The target is the DUF2442 domain-containing protein from Hymenobacter sp. GOD-10R.

Target sequence, possibly a single domain of the protein: MASINRVEFTTTSVYIFLSGGSFWSCLLTAKPATFLYHATSAQRANWQLANKDTAVEWPDLGETLTMEQMK

Starting minibinder sequence: GSIGLKVRFNEPVDASDKAIVQRGLRRAKRLAERTIRKQPGLSDEQVREIVIRITIPVIERLVEKGEIKIPSVNIEVN

Folding the sequences together gives this model.
């Protein structure tokens, strides 16, 4: 079963690293990542894995990204 | 080579953007293969890490130069 390993950011995008060497990238200006666009570096960095590592939560923002949204 | 590097587009993408991304991935694959050849004995996980590390800057350059307008992609490394 695919799962999320970690999250990283560039100037333009969020990168979600998945098991098996895959990753999903999304522009911070594009759905579903837009809630991260105006977040501070500290807010972006304060993430945690959830739902058996199939989602990423950002508690400071009250937002979640799921693997279903990354398809 | 044993390196699989594939893109999956999460929404409809015009042919020119698709071609630009696929050309970028082919370049990233060539760079990765050259790097991996210099380091015998790498595990599959170590190979995937090298491929990822080379691929991300290639994608970032395409976005920064405005050559593609694709909101998101999945990159698969095998």
């Amino acid at each position: 079963m695919a799962s999320i390993n970690r999250v990283e950011f560039t100037t333009t995008s969020v990168y979600i690293f998945l098991s098996g060497g895959s990753f999903w990238s999304c522009l911070l200006t594009a759905k579903p990542a837009t809630f991260l666009y105006h977040a501070t570096s500290a807010q972006r960095a304060n993430w945690q894995l959830a739902n058996k590592d199939t989602a990423v939560e950002w508690p400071d923002l009250g937002e979640t990204l799921t693997m279903e949204q990354m398809k | 080579g044993s390196i699989g590097l594939k893109v999956r587009f999460n929404e409809p993408v015009d042919a020119s953007d698709k071609a630009i991304v696929q050309r970028g991935l082919r370049r990233a694959k060539r760079l990765a293969e050259r790097t991996i050849r210099k380091q015998p004995g790498l595990s599959d996980e170590q190979v995937r890490e090298i491929v990822i590390r080379i691929t991300i800057p290639v994608i970032e350059r395409l976005v920064e130069k405005g050559e593609i307008k694709i909101p998101s992609v999945n990159i698969e490394v095998n």

All structures and binding outcomes described here are computed predictions, and none has been measured.

## Variant 1: R48Y

R48, in the binder's second helix, rests against target G21. Replacing it with tyrosine is predicted to be tolerated but brings no gain, so the starting design remains the template. Y48 finds no stable partner on the target, which suggests that the original contact contributes little.

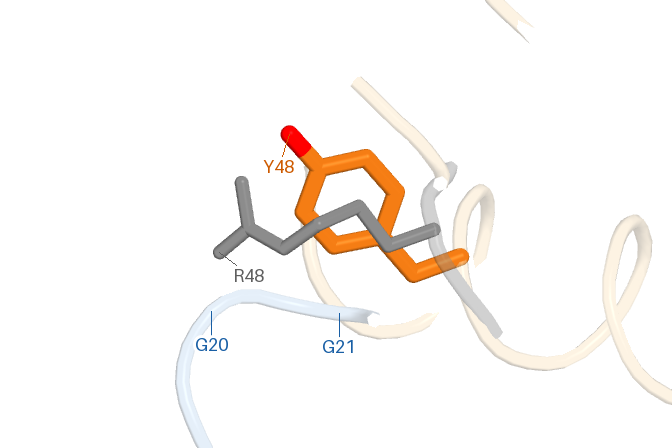
R48Y beside target G20 and G21, with the old side chain in gray, the new one in orange and target residues in blue. Throughout, dashed lines are the polar contacts of just the one model drawn; the discussion ignores those that don't recur across predictions.

## Variant 2: S72E

S72 lies in the binder's second strand, against target W24 and C26. Glutamate here is computed to be strongly unfavorable, and serine stays. E72 keeps both contacts and hydrogen-bonds to W24, while binder N10 gains a hydrogen bond to the target M70 backbone and binder T55 meets target F23. These additions do not explain the setback. One possibility is that confining a larger, charged group here costs more than the new bonds return.

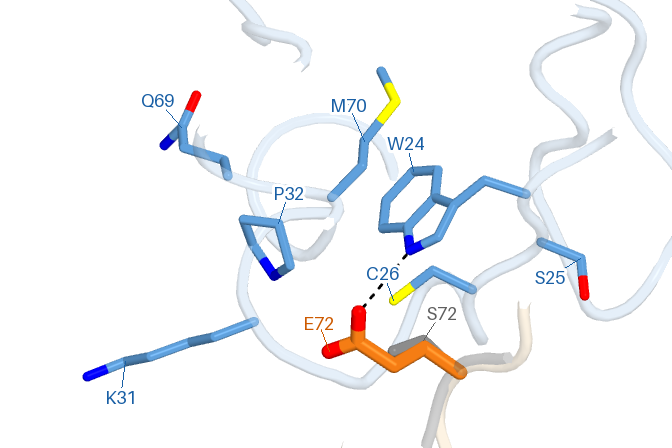
S72E with nearby target residues, including W24, S25 and C26.

## Variant 3: I75M

Further along that strand, I75 makes a backbone hydrogen bond with target F23 and also lies against it. Methionine is predicted to be neutral and is not adopted. M75 preserves both interactions, although binder I59 loses touch with F23. A flexible hydrophobic side chain appears able to stand in for the branched one.

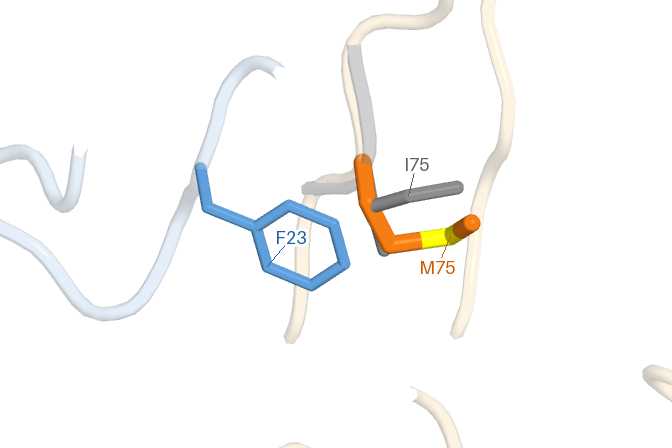
I75M next to target F23.

## Variant 4: I70M

I70 sits in the loop before the binder's second strand and only grazes target L27. The mutation to methionine is predicted to be severely damaging, so it is discarded. M70 has the same marginal contact, and binder T55 now reaches target F23, neither of which accounts for the result. Isoleucine may help hold the binder's own loop in shape.

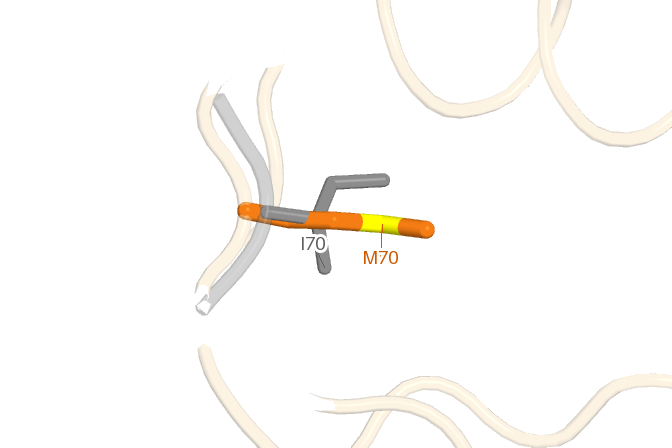
I70M, with no target residue close enough to be drawn.

## Variant 5: V63T

V63, in the binder's second helix, contacts target T12 and L27. Threonine, similar in shape but polar, is predicted to be tolerated, leaving the template unchanged. T63 only brushes those residues, while binder T55 picks up target F23. Close hydrophobic contact at position 63 seems dispensable.

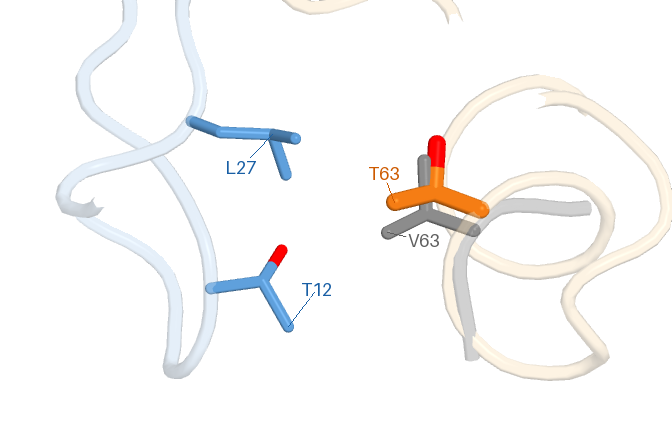
V63T with target T12 and L27.

## Variant 6: S72Y

This mutation puts an aromatic ring in place of the binder serine that meets target W24 and C26. It is computed to be highly unfavorable and is dropped. The variant cannot be placed on the target with confidence, so there are no new contacts to interpret. Taken with S72E, the result suggests limited room at this position, whatever the charge.

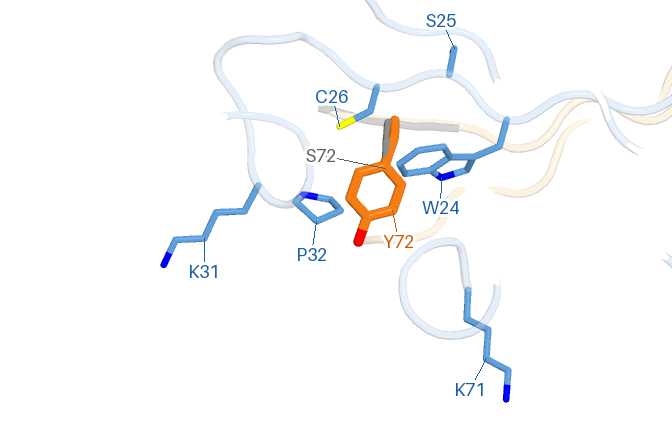
S72Y with surrounding target residues, including W24, C26, K31 and P32.

## Variant 7: N10W

N10, in a binder loop, lies against target K71. Tryptophan is predicted to be very damaging here, and the template keeps asparagine. No reliable bound arrangement emerges, which leaves the cause uncertain. The bulky indole may not fit where a small polar residue approaches the end of the target chain.

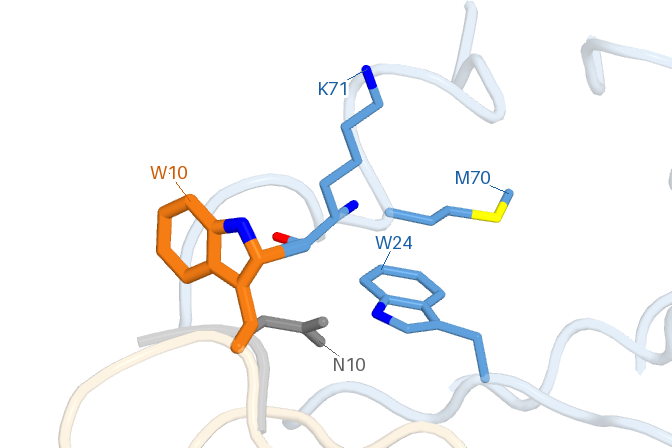
N10W near target W24, M70 and K71.

## Variant 8: E49D

E49, in the binder's second helix, forms a salt bridge with target R6. Shortening it to aspartate is computed to make little difference, and glutamate is retained. D49 has no persistent target contact, presumably because its reach is shorter. The salt bridge therefore seems to add little to predicted binding, as is common for ion pairs exposed to water.

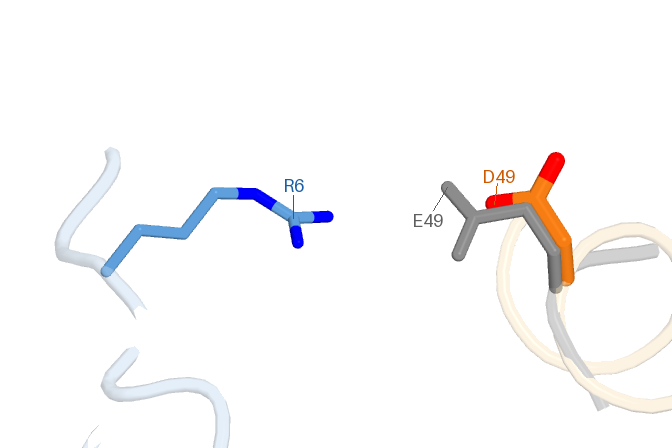
E49D and target R6.

## Variant 9: I52V

From the same helix, I52 nestles against target F17, G21 and F23. The smaller valine is predicted to be tolerated, without displacing the template. V52 gives up G21 but holds both phenylalanines, and binder N10 gains a hydrogen bond to the target M70 backbone. The aromatic contacts are probably the more useful part of this position.

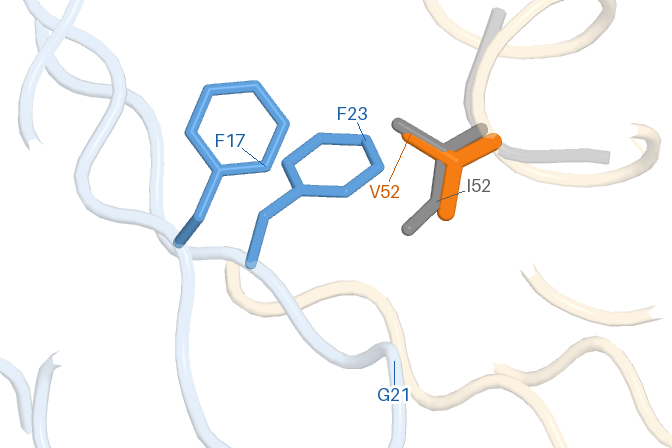
I52V with target F17, G21 and F23.

## Variant 10: E60P

E60, also in the second helix, hydrogen-bonds to target T10, T12 and Y15 and leans on T10 and Y15. Proline is computed to be roughly neutral and is not carried forward.

P60 retains only the nonpolar contact with Y15. Elsewhere, binder N10 gains hydrogen bonds to target W24 and the M70 backbone, and binder T55 meets target F23. Binder I59 and V63 lose target F23 and T12, respectively. Since proline also tends to distort helices, the gains may be offsetting the losses, or E60's hydrogen bonds may be worth less than they appear.

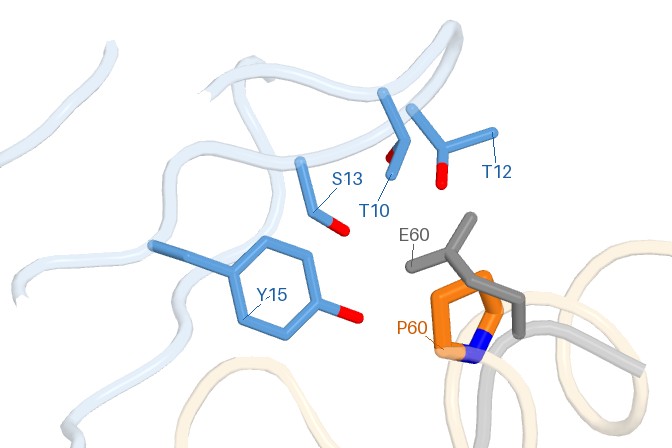
E60P with target T10, T12, S13 and Y15.

## Variant 11: K69Y

K69, in the loop leading to the binder's second strand, has no lasting contact with the target. Tyrosine is predicted to be advantageous, and this variant becomes the template. Y69 settles against target L27, and binder E76 now touches target S22, while binder I59 leaves target F23. The likely benefit is that the ring covers a hydrophobic leucine that lysine did not engage.

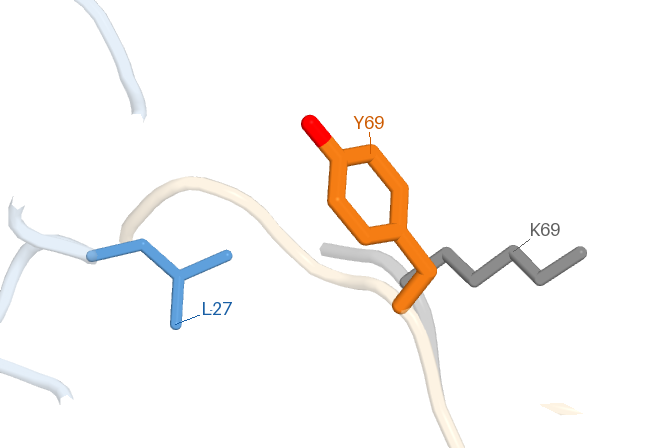
K69Y beside target L27.

## Variant 12: S2N

S2, in a loop at the binder's N terminus, makes no consistent target contact. Against the K69Y template, asparagine is computed to be neutral and is not kept. N2 is equally unengaged, so this polar exchange probably leaves the interface alone.

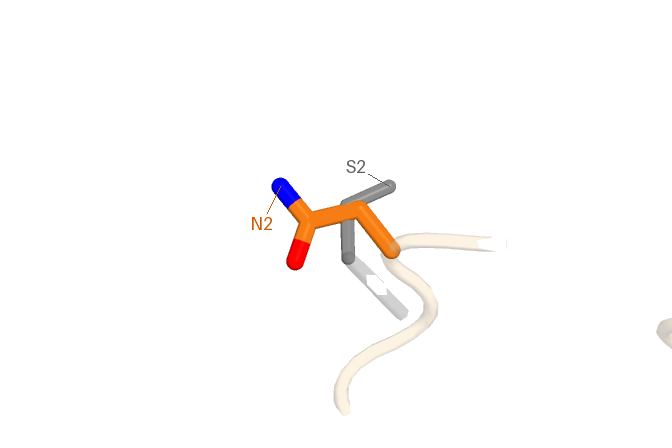
S2N, with no target residue near enough to show.

## Variant 13: E64Q

E64, in the binder's second helix, just skims target T12. Removing its charge with glutamine is predicted to be tolerated, and the template stands. Q64 makes only glancing contact with target T11 and T12, consistent with a peripheral position where charge matters little.

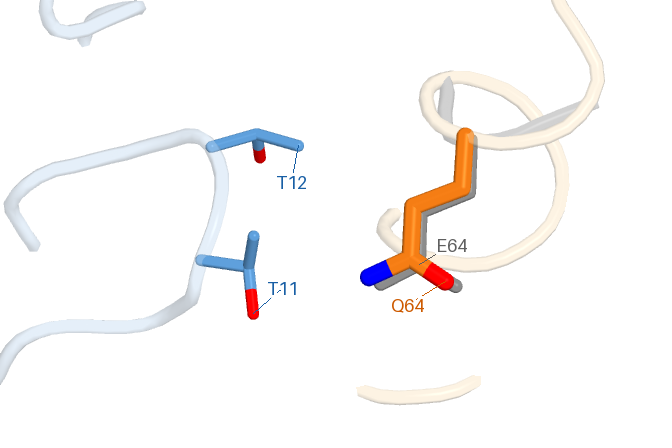
E64Q near target T11 and T12.

## Variant 14: I75M

The mutation at binder I75 recurs, now alongside Y69, with the isoleucine still resting on target F23 and paired to its backbone. Again the computed effect is negligible, and isoleucine stays. M75 maintains both interactions, supporting the view that either hydrophobic side chain suits this site.

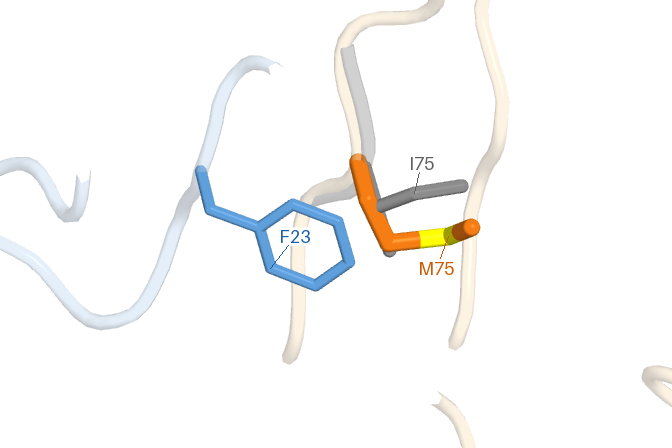
I75M and target F23.

## Variant 15: V73M

V73, in the binder's second strand, pairs with target S25 through a backbone hydrogen bond. Methionine is computed to be favorable and joins Y69 in the template. M73 keeps that bond, binder N10 gains one to the target M70 backbone, and binder E60 loses its packing against target Y15. The methionine side chain gains no target contact, so the reason is unclear. It may subtly change how the strand sits within the binder.

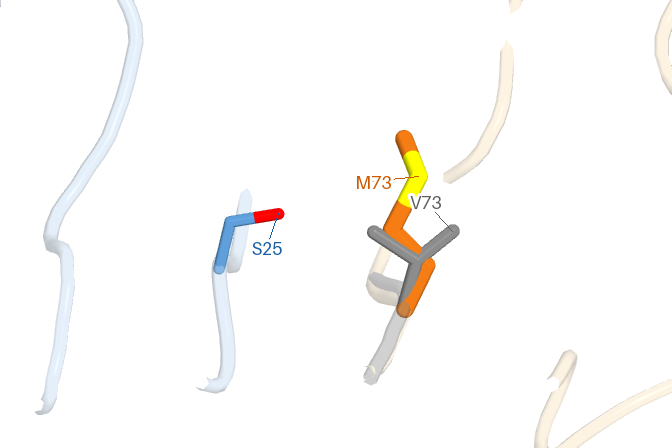
V73M opposite target S25.

## Variant 16: S16K

S16, in the binder's first helix, has no regular partner on the target. Lysine is predicted to be neutral relative to the template carrying Y69 and M73, and is left out. K16 likewise makes no stable contact, so its charge probably has little bearing on the interface.

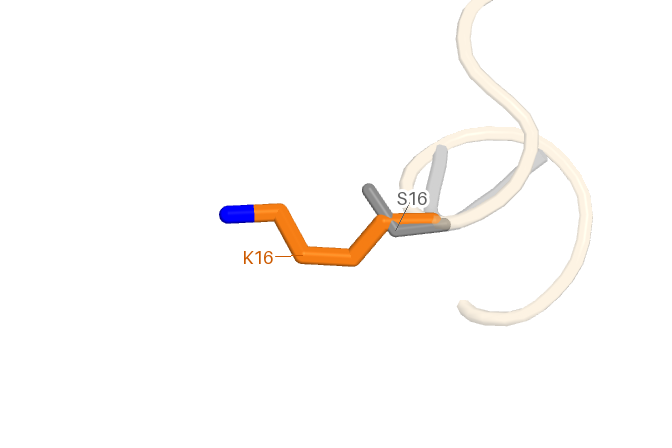
S16K, with no target residue within drawing range.

## Variant 17: N74T

N74, in the binder's second strand, lies against target W24 and hydrogen-bonds to the target M70 backbone. Threonine is predicted to be tolerated, though asparagine remains in the template. T74 loses that bond and only lightly touches target S22, F23, W24 and M70, while binder E60 regains its packing against target Y15. The asparagine's interactions appear either modest or readily compensated.

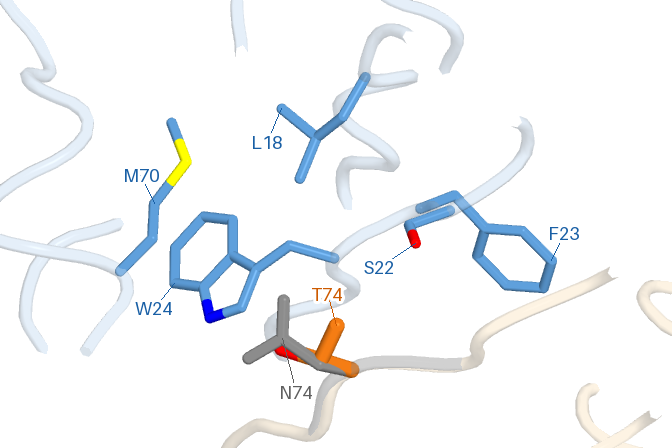
N74T among target L18, S22, F23, W24 and M70.

## Variant 18: S72A

Alanine removes the hydroxyl from binder S72, which sits against target W24 and C26. The change is computed to be neutral, and serine is retained. A72 keeps both contacts, binder N10 gains hydrogen bonds to target W24 and the K71 backbone, and binder E60 again leans on target Y15. Set beside glutamate and tyrosine, alanine suggests that small size matters here more than the hydroxyl.

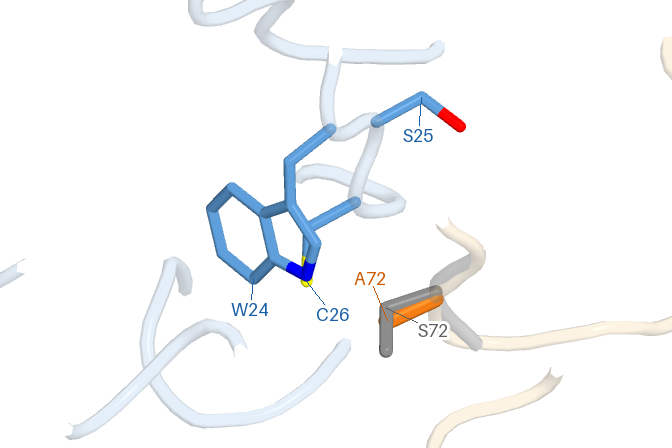
S72A with target W24, S25 and C26.

## The resulting design and what the target favors

The best design overall carries K69Y and V73M. It is computed to be far more favorable than the start, and its interface is modelled with confidence.

Final sequence: GSIGLKVRFNEPVDASDKAIVQRGLRRAKRLAERTIRKQPGLSDEQVREIVIRITIPVIERLVEKGEIYIPSMNIEVN

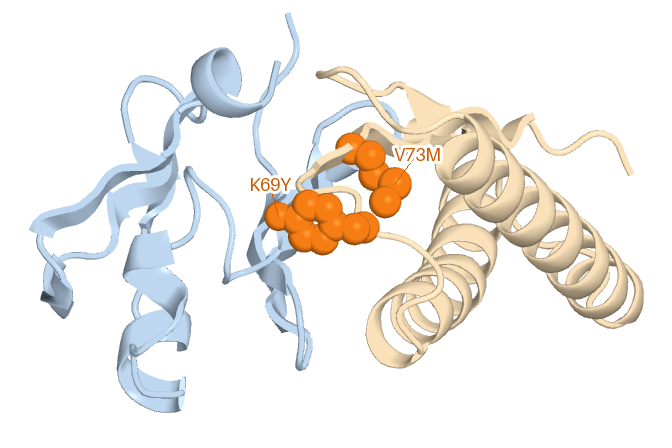
The final complex, with the target in pale blue, the binder in pale orange and the mutated side chains Y69 and M73 as orange spheres.

The predictions favor a binder that pairs with the edge of a target strand and covers the neighboring aromatic residues with a helix. Binder P71, M73, I75 and V77 make backbone hydrogen bonds to target L27, S25, F23 and G21, respectively. From the helix, I52 and I56 cover target F17 and F23, with I56 also reaching Y15.

On this framework, the preferred binder side chains are tyrosine at 69, to cover target L27, and methionine at 73. Position 72 appears to need a small residue, either serine or alanine. Conservative hydrophobic exchanges are tolerated at 52 and 75, while I56, P71 and V77 are untested. The polar contacts of binder E49, E60 and N74 can each be lost at little predicted cost, though their combined loss is unexplored.

The predictions argue against large side chains at binder position 72, whether charged or aromatic, and against tryptophan at 10. They also favor keeping isoleucine at 70, where methionine is predicted to be severely damaging even though the position hardly meets the target.